# Design review: a minibinder for ribonuclease P protein

The target is the ribonuclease P protein component of a Deltaproteobacteria bacterium.

Target sequence: MRSKRDGCLKRDESFPLCYRISLKRDIISLKGSEKRLKGKYVIIVFKENLLGHPRILPVVSSRIGNAVMRNRIKRLIREIFRRNLKSIGGYDLMMVARKSIGDADFSAIENDIRTAIKPLIDN

Starting binder sequence: QEEFEEDEEEGGEDHDYYLFNYLVRRLIRAYGFNFGDSDEDIEKFIDIQALAAKLYEAFMAARAAQ

Predicted structure:
Amino acid sequence: MRSKRDGCLKRDESFPLCYRISLKRDIISLKGSEKRLKGKYVIIVFKENLLGHPRILPVVSSRIGNAVMRNRIKRLIREIFRRNLKSIGGYDLMMVARKSIGDADFSAIENDIRTAIKPLIDN
Amino acid sequence: QEEFEEDEEEGGEDHDYYLFNYLVRRLIRAYGFNFGDSDEDIEKFIDIQALAAKLYEAFMAARAAQ
Repeated sequence: MRSKRDGCLKRDESFPLCYRISLKRDIISLKGSEKRLKGKYVIIVFKENLLGHPRILPVVSSRIGNAVMRNRIKRLIREIFRRNLKSIGGYDLMMVARKSIGDADFSAIENDIRTAIKPLIDN
Repeated sequence: QEEFEEDEEEGGEDHDYYLFNYLVRRLIRAYGFNFGDSDEDIEKFIDIQALAAKLYEAFMAARAAQ
């Protein structure tokens, strides 16, 4: 029983499994949410969860780029999450890349996501 | 062929997830939608998935009440 802390408090700064949405019913439930935050480079579909910590699902269409590019975008989203979003509370977030993300550098995407997510932080 | 690649979903052998994906494909066909890569097309895709999820959940709720 991992009761010292939330089950998501890991030592390494990689993307721990608990920040992933693994149950298919939870993924379908999240996709059904009408709650959206829109940035320049992403659309964030979100839903409250009861876990006390966030989980994310990066989504990148094959039409945005080849597999190398799509994997790069997913890594950028995970890194931005790791750096900025762990404290937003119990939300499941589907983070959908817009095509424009392919022309943006990391800091532009990071600032966009910080701005778009502020309603979940300040409320 | 469209690929909505999400890191966290692989199997796809679960009947419930298969039903959800089936509903998505049927809705795309019913609306005659030809997905490009524009921001509008991405938002329509999100809308279709949301509708499919609501239909899926309604179906599952009806089955559970039986």

Binding was never measured: every structure and outcome here comes from computational prediction.

## The binder's loops

Compared with the running best, here the starting binder, p.Glu3Pro is predicted to preserve affinity. In the binder's N-terminal loop, Glu3 hydrogen-bonds to target Ser62, backbone to backbone. Proline keeps that link and adds a backbone hydrogen bond to the same serine, so the glutamate side chain seems dispensable.

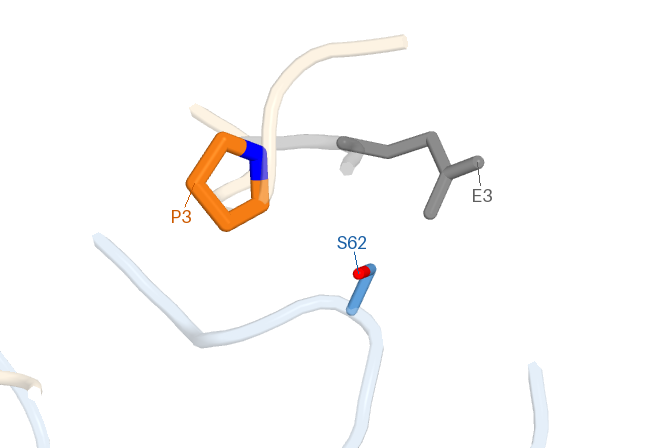
p.Glu3Pro beside target Ser62, with the old side chain in gray, the new one in orange and the target in blue. Dashes in these pictures mark polar contacts in a single prediction; a bond that most other predictions lack is treated as absent in the text.

In the p.Phe35Ser variant, predicted recognition of the target is intact. Phe35, in the loop between the binder's helices, reaches target Arg63 through a backbone hydrogen bond. Serine hydrogen-bonds to that arginine and rests against it, which suggests the ring is not essential at this stage.

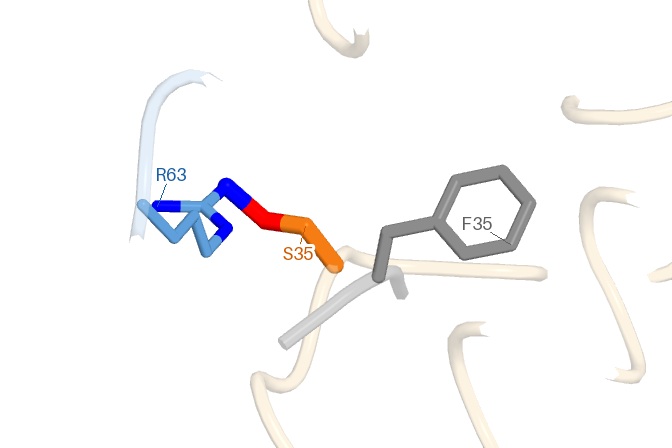
p.Phe35Ser with target Arg63.

The p.Asp37Glu design is probably indistinguishable from the running best. In the same loop, Asp37 lies against target Arg63 and Lys99 and forms a salt bridge with the lysine. The longer glutamate keeps only the Lys99 contacts, while binder Asp7 gains a backbone pairing with target Pro58.

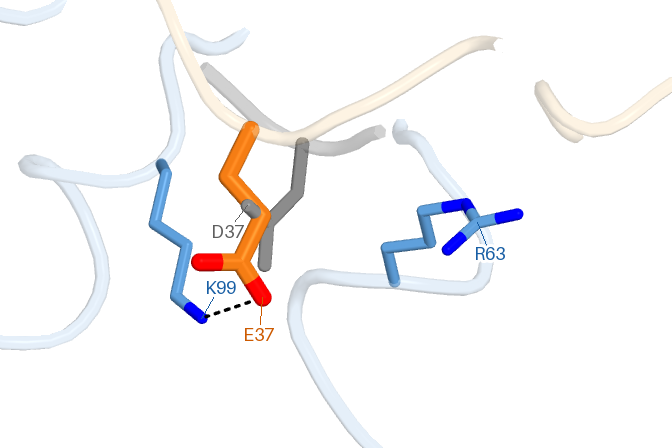
p.Asp37Glu with target Arg63 and Lys99.

With p.Glu6Trp in place, the binder is expected to bind as before. Glu6 pairs with target Lys31 and lies against Leu57 and Val59; tryptophan instead covers Val59, Ser61 and Val96. The N-terminal loop shifts register: backbone bonds to target Ser62 and Val60 pass from binder Glu3 and Glu5 to Glu5 and Asp7. Glu5 loses its salt bridge to target Arg70, and binder Phe4 meets target Arg63. The new arrangement apparently compensates for the old.

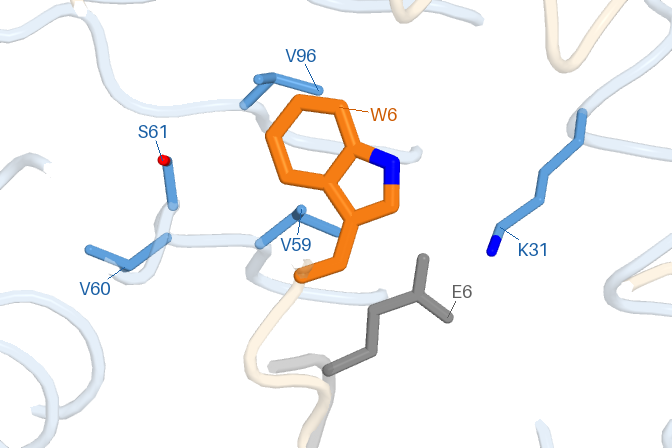
p.Glu6Trp with target Lys31, Val59, Val60, Ser61 and Val96, the old binder overlaid on the new pose.

If p.Glu8Gln is introduced, binding should stay about the same. Neither side chain makes a lasting contact with the target from this loop position, so removing the charge probably costs little.

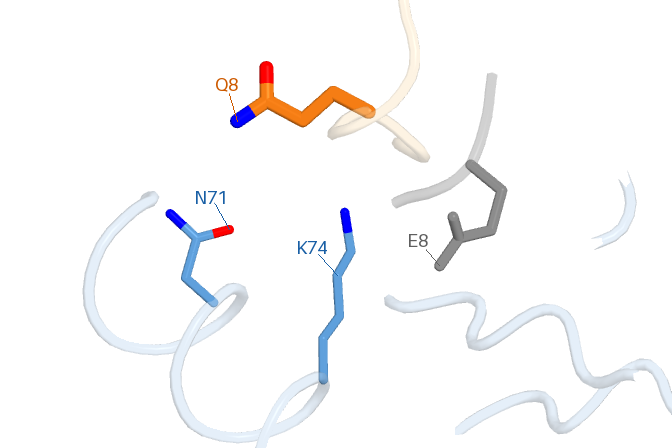
p.Glu8Gln with target Asn71 and Lys74, the old binder overlaid on the new pose.

## The second helix

Against the running best, p.Gln49Arg is predicted to reduce affinity. Gln49, on the binder's second helix, rests against target Lys31, and arginine brings a like charge close to that lysine. Binder Asp39 gains a hydrogen bond to the backbone of target Lys99, but the N-terminal loop loses its backbone pairing with target Ser62 and Val60 and its contact with Leu57. Repulsion is the likely cause, perhaps compounded by the disturbed loop.

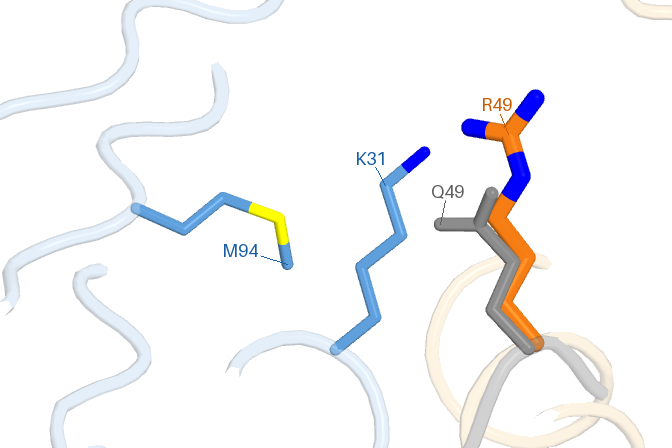
p.Gln49Arg with target Lys31 and Met94.

For p.Glu43Tyr, modelled recognition of the target holds steady. Binder Glu43 forms salt bridges with target Lys38 and Arg98 and touches target Ile43. Tyrosine gives up the bridges and lies against Lys38 and Ile43, so ring packing may offset the lost charge pairing.

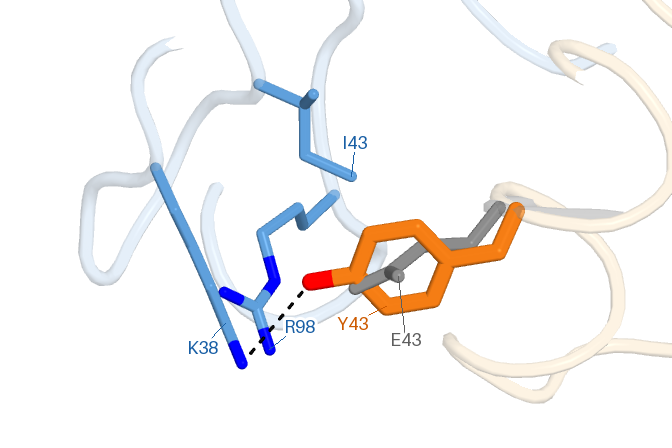
p.Glu43Tyr with target Lys38, Ile43 and Arg98.

The p.Ile46Leu design probably binds no differently from the running best. Binder Ile46 sits on the target's strands at Arg36, Ile43 and Val96. Leucine loses Val96 but keeps the others, and a similarly sized hydrophobic side chain appears sufficient.

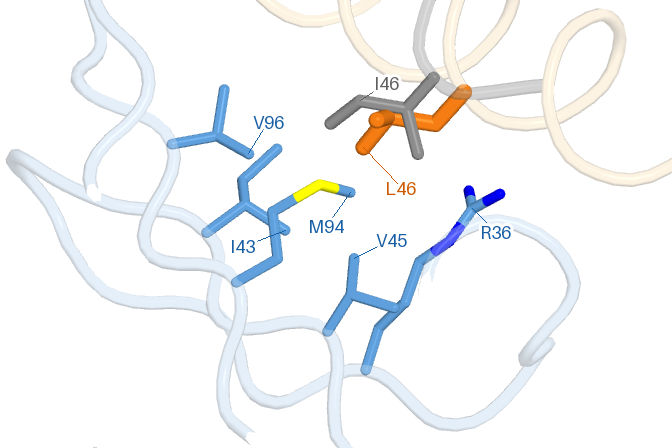
p.Ile46Leu with target Arg36, Ile43, Val45, Met94 and Val96.

## Acidic residues in the loops

Carrying p.Glu6Gln, the binder is predicted to hold the target as before. A hydrogen bond replaces the salt bridge to target Lys31, and the packing on Leu57 and Val59 disappears, as does the bridge from binder Asp39 to target Arg98. Together with the tryptophan result, this suggests position 6 needs no charge.

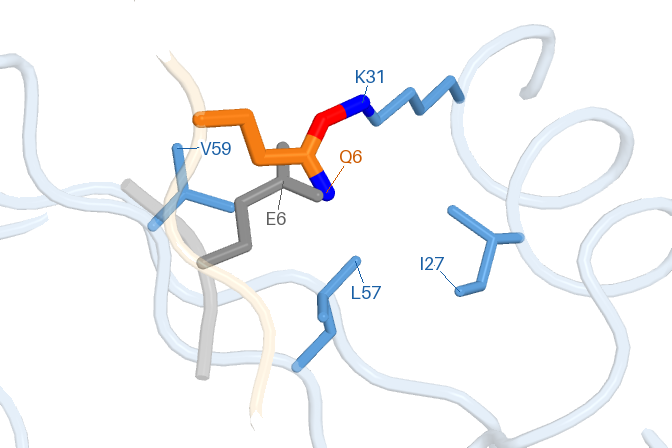
p.Glu6Gln with target Ile27, Lys31, Leu57 and Val59, the old binder overlaid on the new pose.

If p.Asp37Gly is introduced, binding is expected to improve. Glycine gives up the salt bridge to target Lys99 and only grazes Lys99 and Arg63, and binder Asp39 loses its bridge to target Arg98. However, binder Phe35 now settles against target Ser61 and Arg63, and binder Glu5 against target Arg70. Since glutamate at position 37 brings no gain, glycine's small size or backbone freedom may be what lets the loop fit better. This edit is carried forward into a new running best.

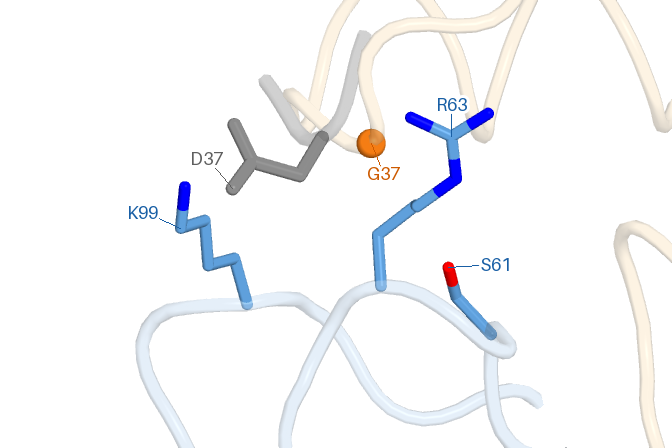
p.Asp37Gly with target Ser61, Arg63 and Lys99.

## Along the second helix

Relative to the new running best, p.Ile46Asp is predicted to reduce affinity sharply. Where isoleucine covers target Arg36, Ile43 and Val96, the variant yields no reliable bound arrangement, so its contacts cannot be read. Given that leucine is tolerated, the likely problem is placing a short, charged side chain on a largely hydrophobic patch, even with an arginine nearby.

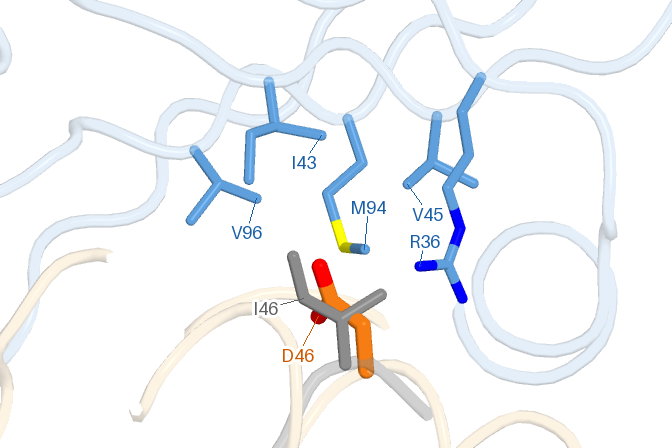
p.Ile46Asp with target Arg36, Ile43, Val45, Met94 and Val96, the variant overlaid on the earlier design's pose.

In the p.Lys54Arg variant, computed recognition is essentially unchanged. Binder Lys54 lies against target Glu34 and forms a salt bridge with it. Arginine hydrogen-bonds to the backbone of target Gly32 instead, apparently an even trade.

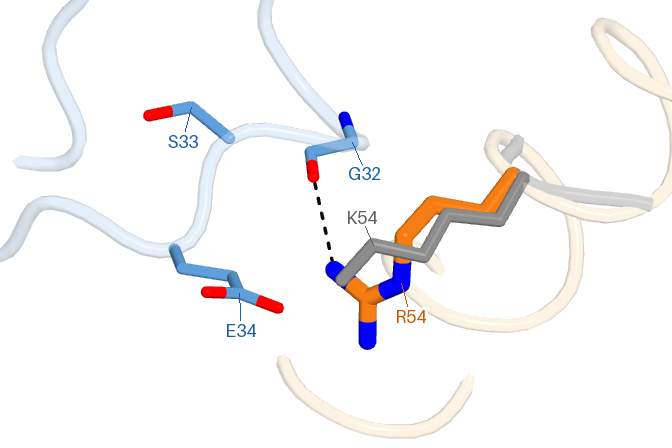
p.Lys54Arg with target Gly32, Ser33 and Glu34.

## The N-terminal loop and first helix

The p.Glu9Ala design is probably tighter than the running best. Binder Glu9 forms a salt bridge with target Arg20. Alanine instead nestles among target Ser22, Leu23, Lys24 and Ile27, with a backbone hydrogen bond to Lys24. Binder Glu10 and Gly11 now pair with the backbone of Ser22, and binder Asp7 takes over the bridge to Arg20. A methyl group plausibly fits where a long, charged side chain cannot, drawing the loop onto the target. The edit joins p.Asp37Gly in the running best.

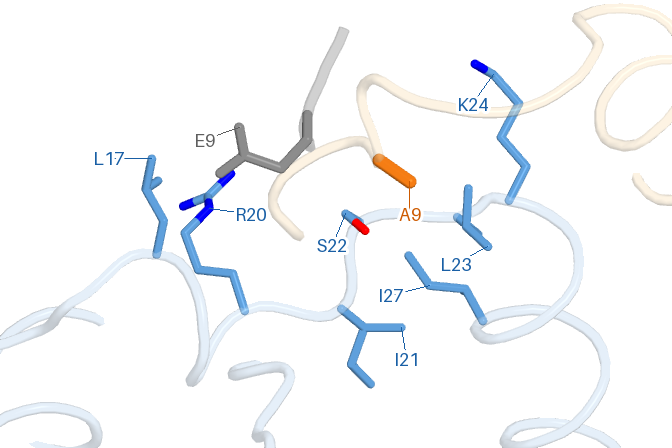
p.Glu9Ala with target Leu17, Arg20, Ile21, Ser22, Leu23, Lys24 and Ile27.

With p.Phe20Ile in place, the binder is expected to bind far more loosely. Phe20, on the binder's first helix, spans target Ile28 and Lys31, whereas isoleucine reaches only Ile28. The N-terminal loop also rearranges: Glu2, Glu6 and Ala9 lose contacts with target Ser62, Val59 and Ser22, respectively, while Glu3 and Phe4 find new ones at target Val60, Ser61 and Arg63. Hydrophobicity alone seems insufficient here. The broad ring may both cover the lysine's aliphatic stem and help keep the loop seated.

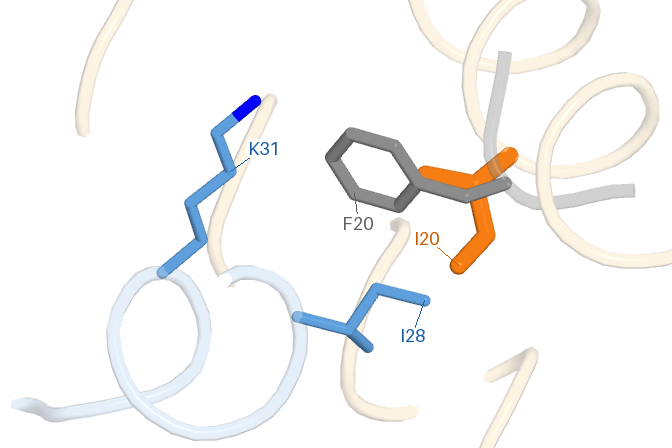
p.Phe20Ile with target Ile28 and Lys31.

If p.Glu5Gln is introduced, predicted binding stays about level. The backbone pairing with target Val60 and the packing on Arg70 survive. Glutamine replaces the Arg70 salt bridge with hydrogen bonds to target Arg70 and Asn71, and also touches Lys74. Binder Asp7 swaps its bridge to target Arg20 for one to Lys74. Neutral polar contacts seem to serve as well as charge at position 5.

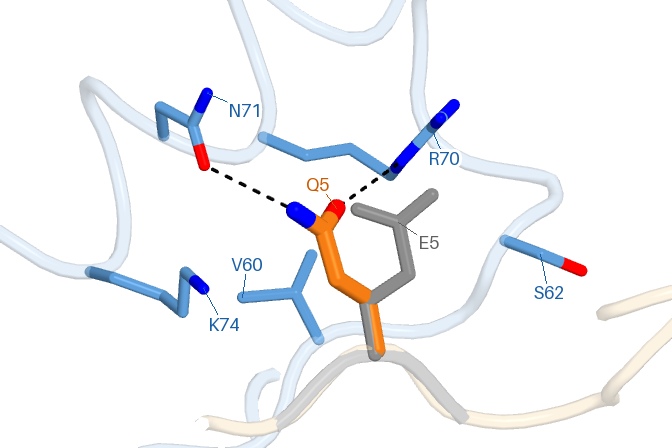
p.Glu5Gln with target Val60, Ser62, Arg70, Asn71 and Lys74.

Compared with the running best, p.Asp7Trp is predicted to reduce affinity. Binder Asp7 forms salt bridges with target Arg20 and Arg78, while tryptophan abandons both and lies against target Lys31. Binder Glu3 and Glu5 lose their backbone pairing with target Ser62 and Val60, and Glu5 leaves target Arg70. The aspartate probably anchors the loop among basic residues, although lost charge and added bulk cannot be separated.

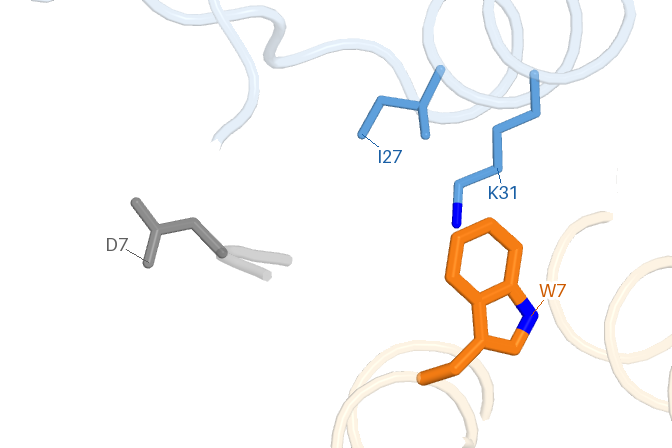
p.Asp7Trp with target Ile27 and Lys31, the old binder overlaid on the new pose.

## What the predictions favor

The best design overall is p.Glu9Ala + p.Asp37Gly, which is predicted to bind far better than the starting binder.

Final sequence: QEEFEEDEAEGGEDHDYYLFNYLVRRLIRAYGFNFGGSDEDIEKFIDIQALAAKLYEAFMAARAAQ

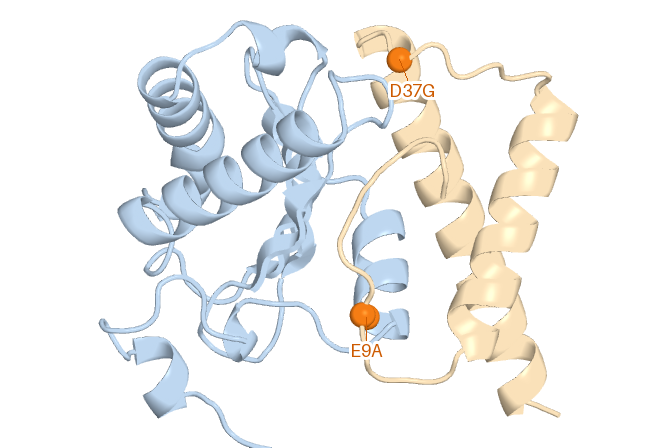
The whole final complex, with the target in pale blue, the binder in pale orange and the side chains that differ from the start as orange spheres.

The predictions favor a hydrophobic side chain at binder position 46, isoleucine or leucine, over the target patch around Ile43, and phenylalanine at position 20 across target Ile28 and Lys31. Binder Tyr17, Ala53 and Tyr56 also contact target Ile28, but remain untested.

In the N-terminal loop, they favor backbone pairing with target Ser22, Val60 and Ser62, aspartate at position 7 facing target Arg20 and Arg78, and alanine at position 9 beside target Leu23 and Ile27. Between the helices, glycine at position 37 is preferred to either acid. Although the target is rich in basic residues, many salt bridges look replaceable, including those from binder positions 5, 6, 43 and 54. Positions 3, 8 and 35 also accept the edits tried.

The predictions argue most strongly against aspartate at binder position 46 and isoleucine at position 20. They also disfavor tryptophan at position 7 and arginine at position 49, where a positive charge faces target Lys31.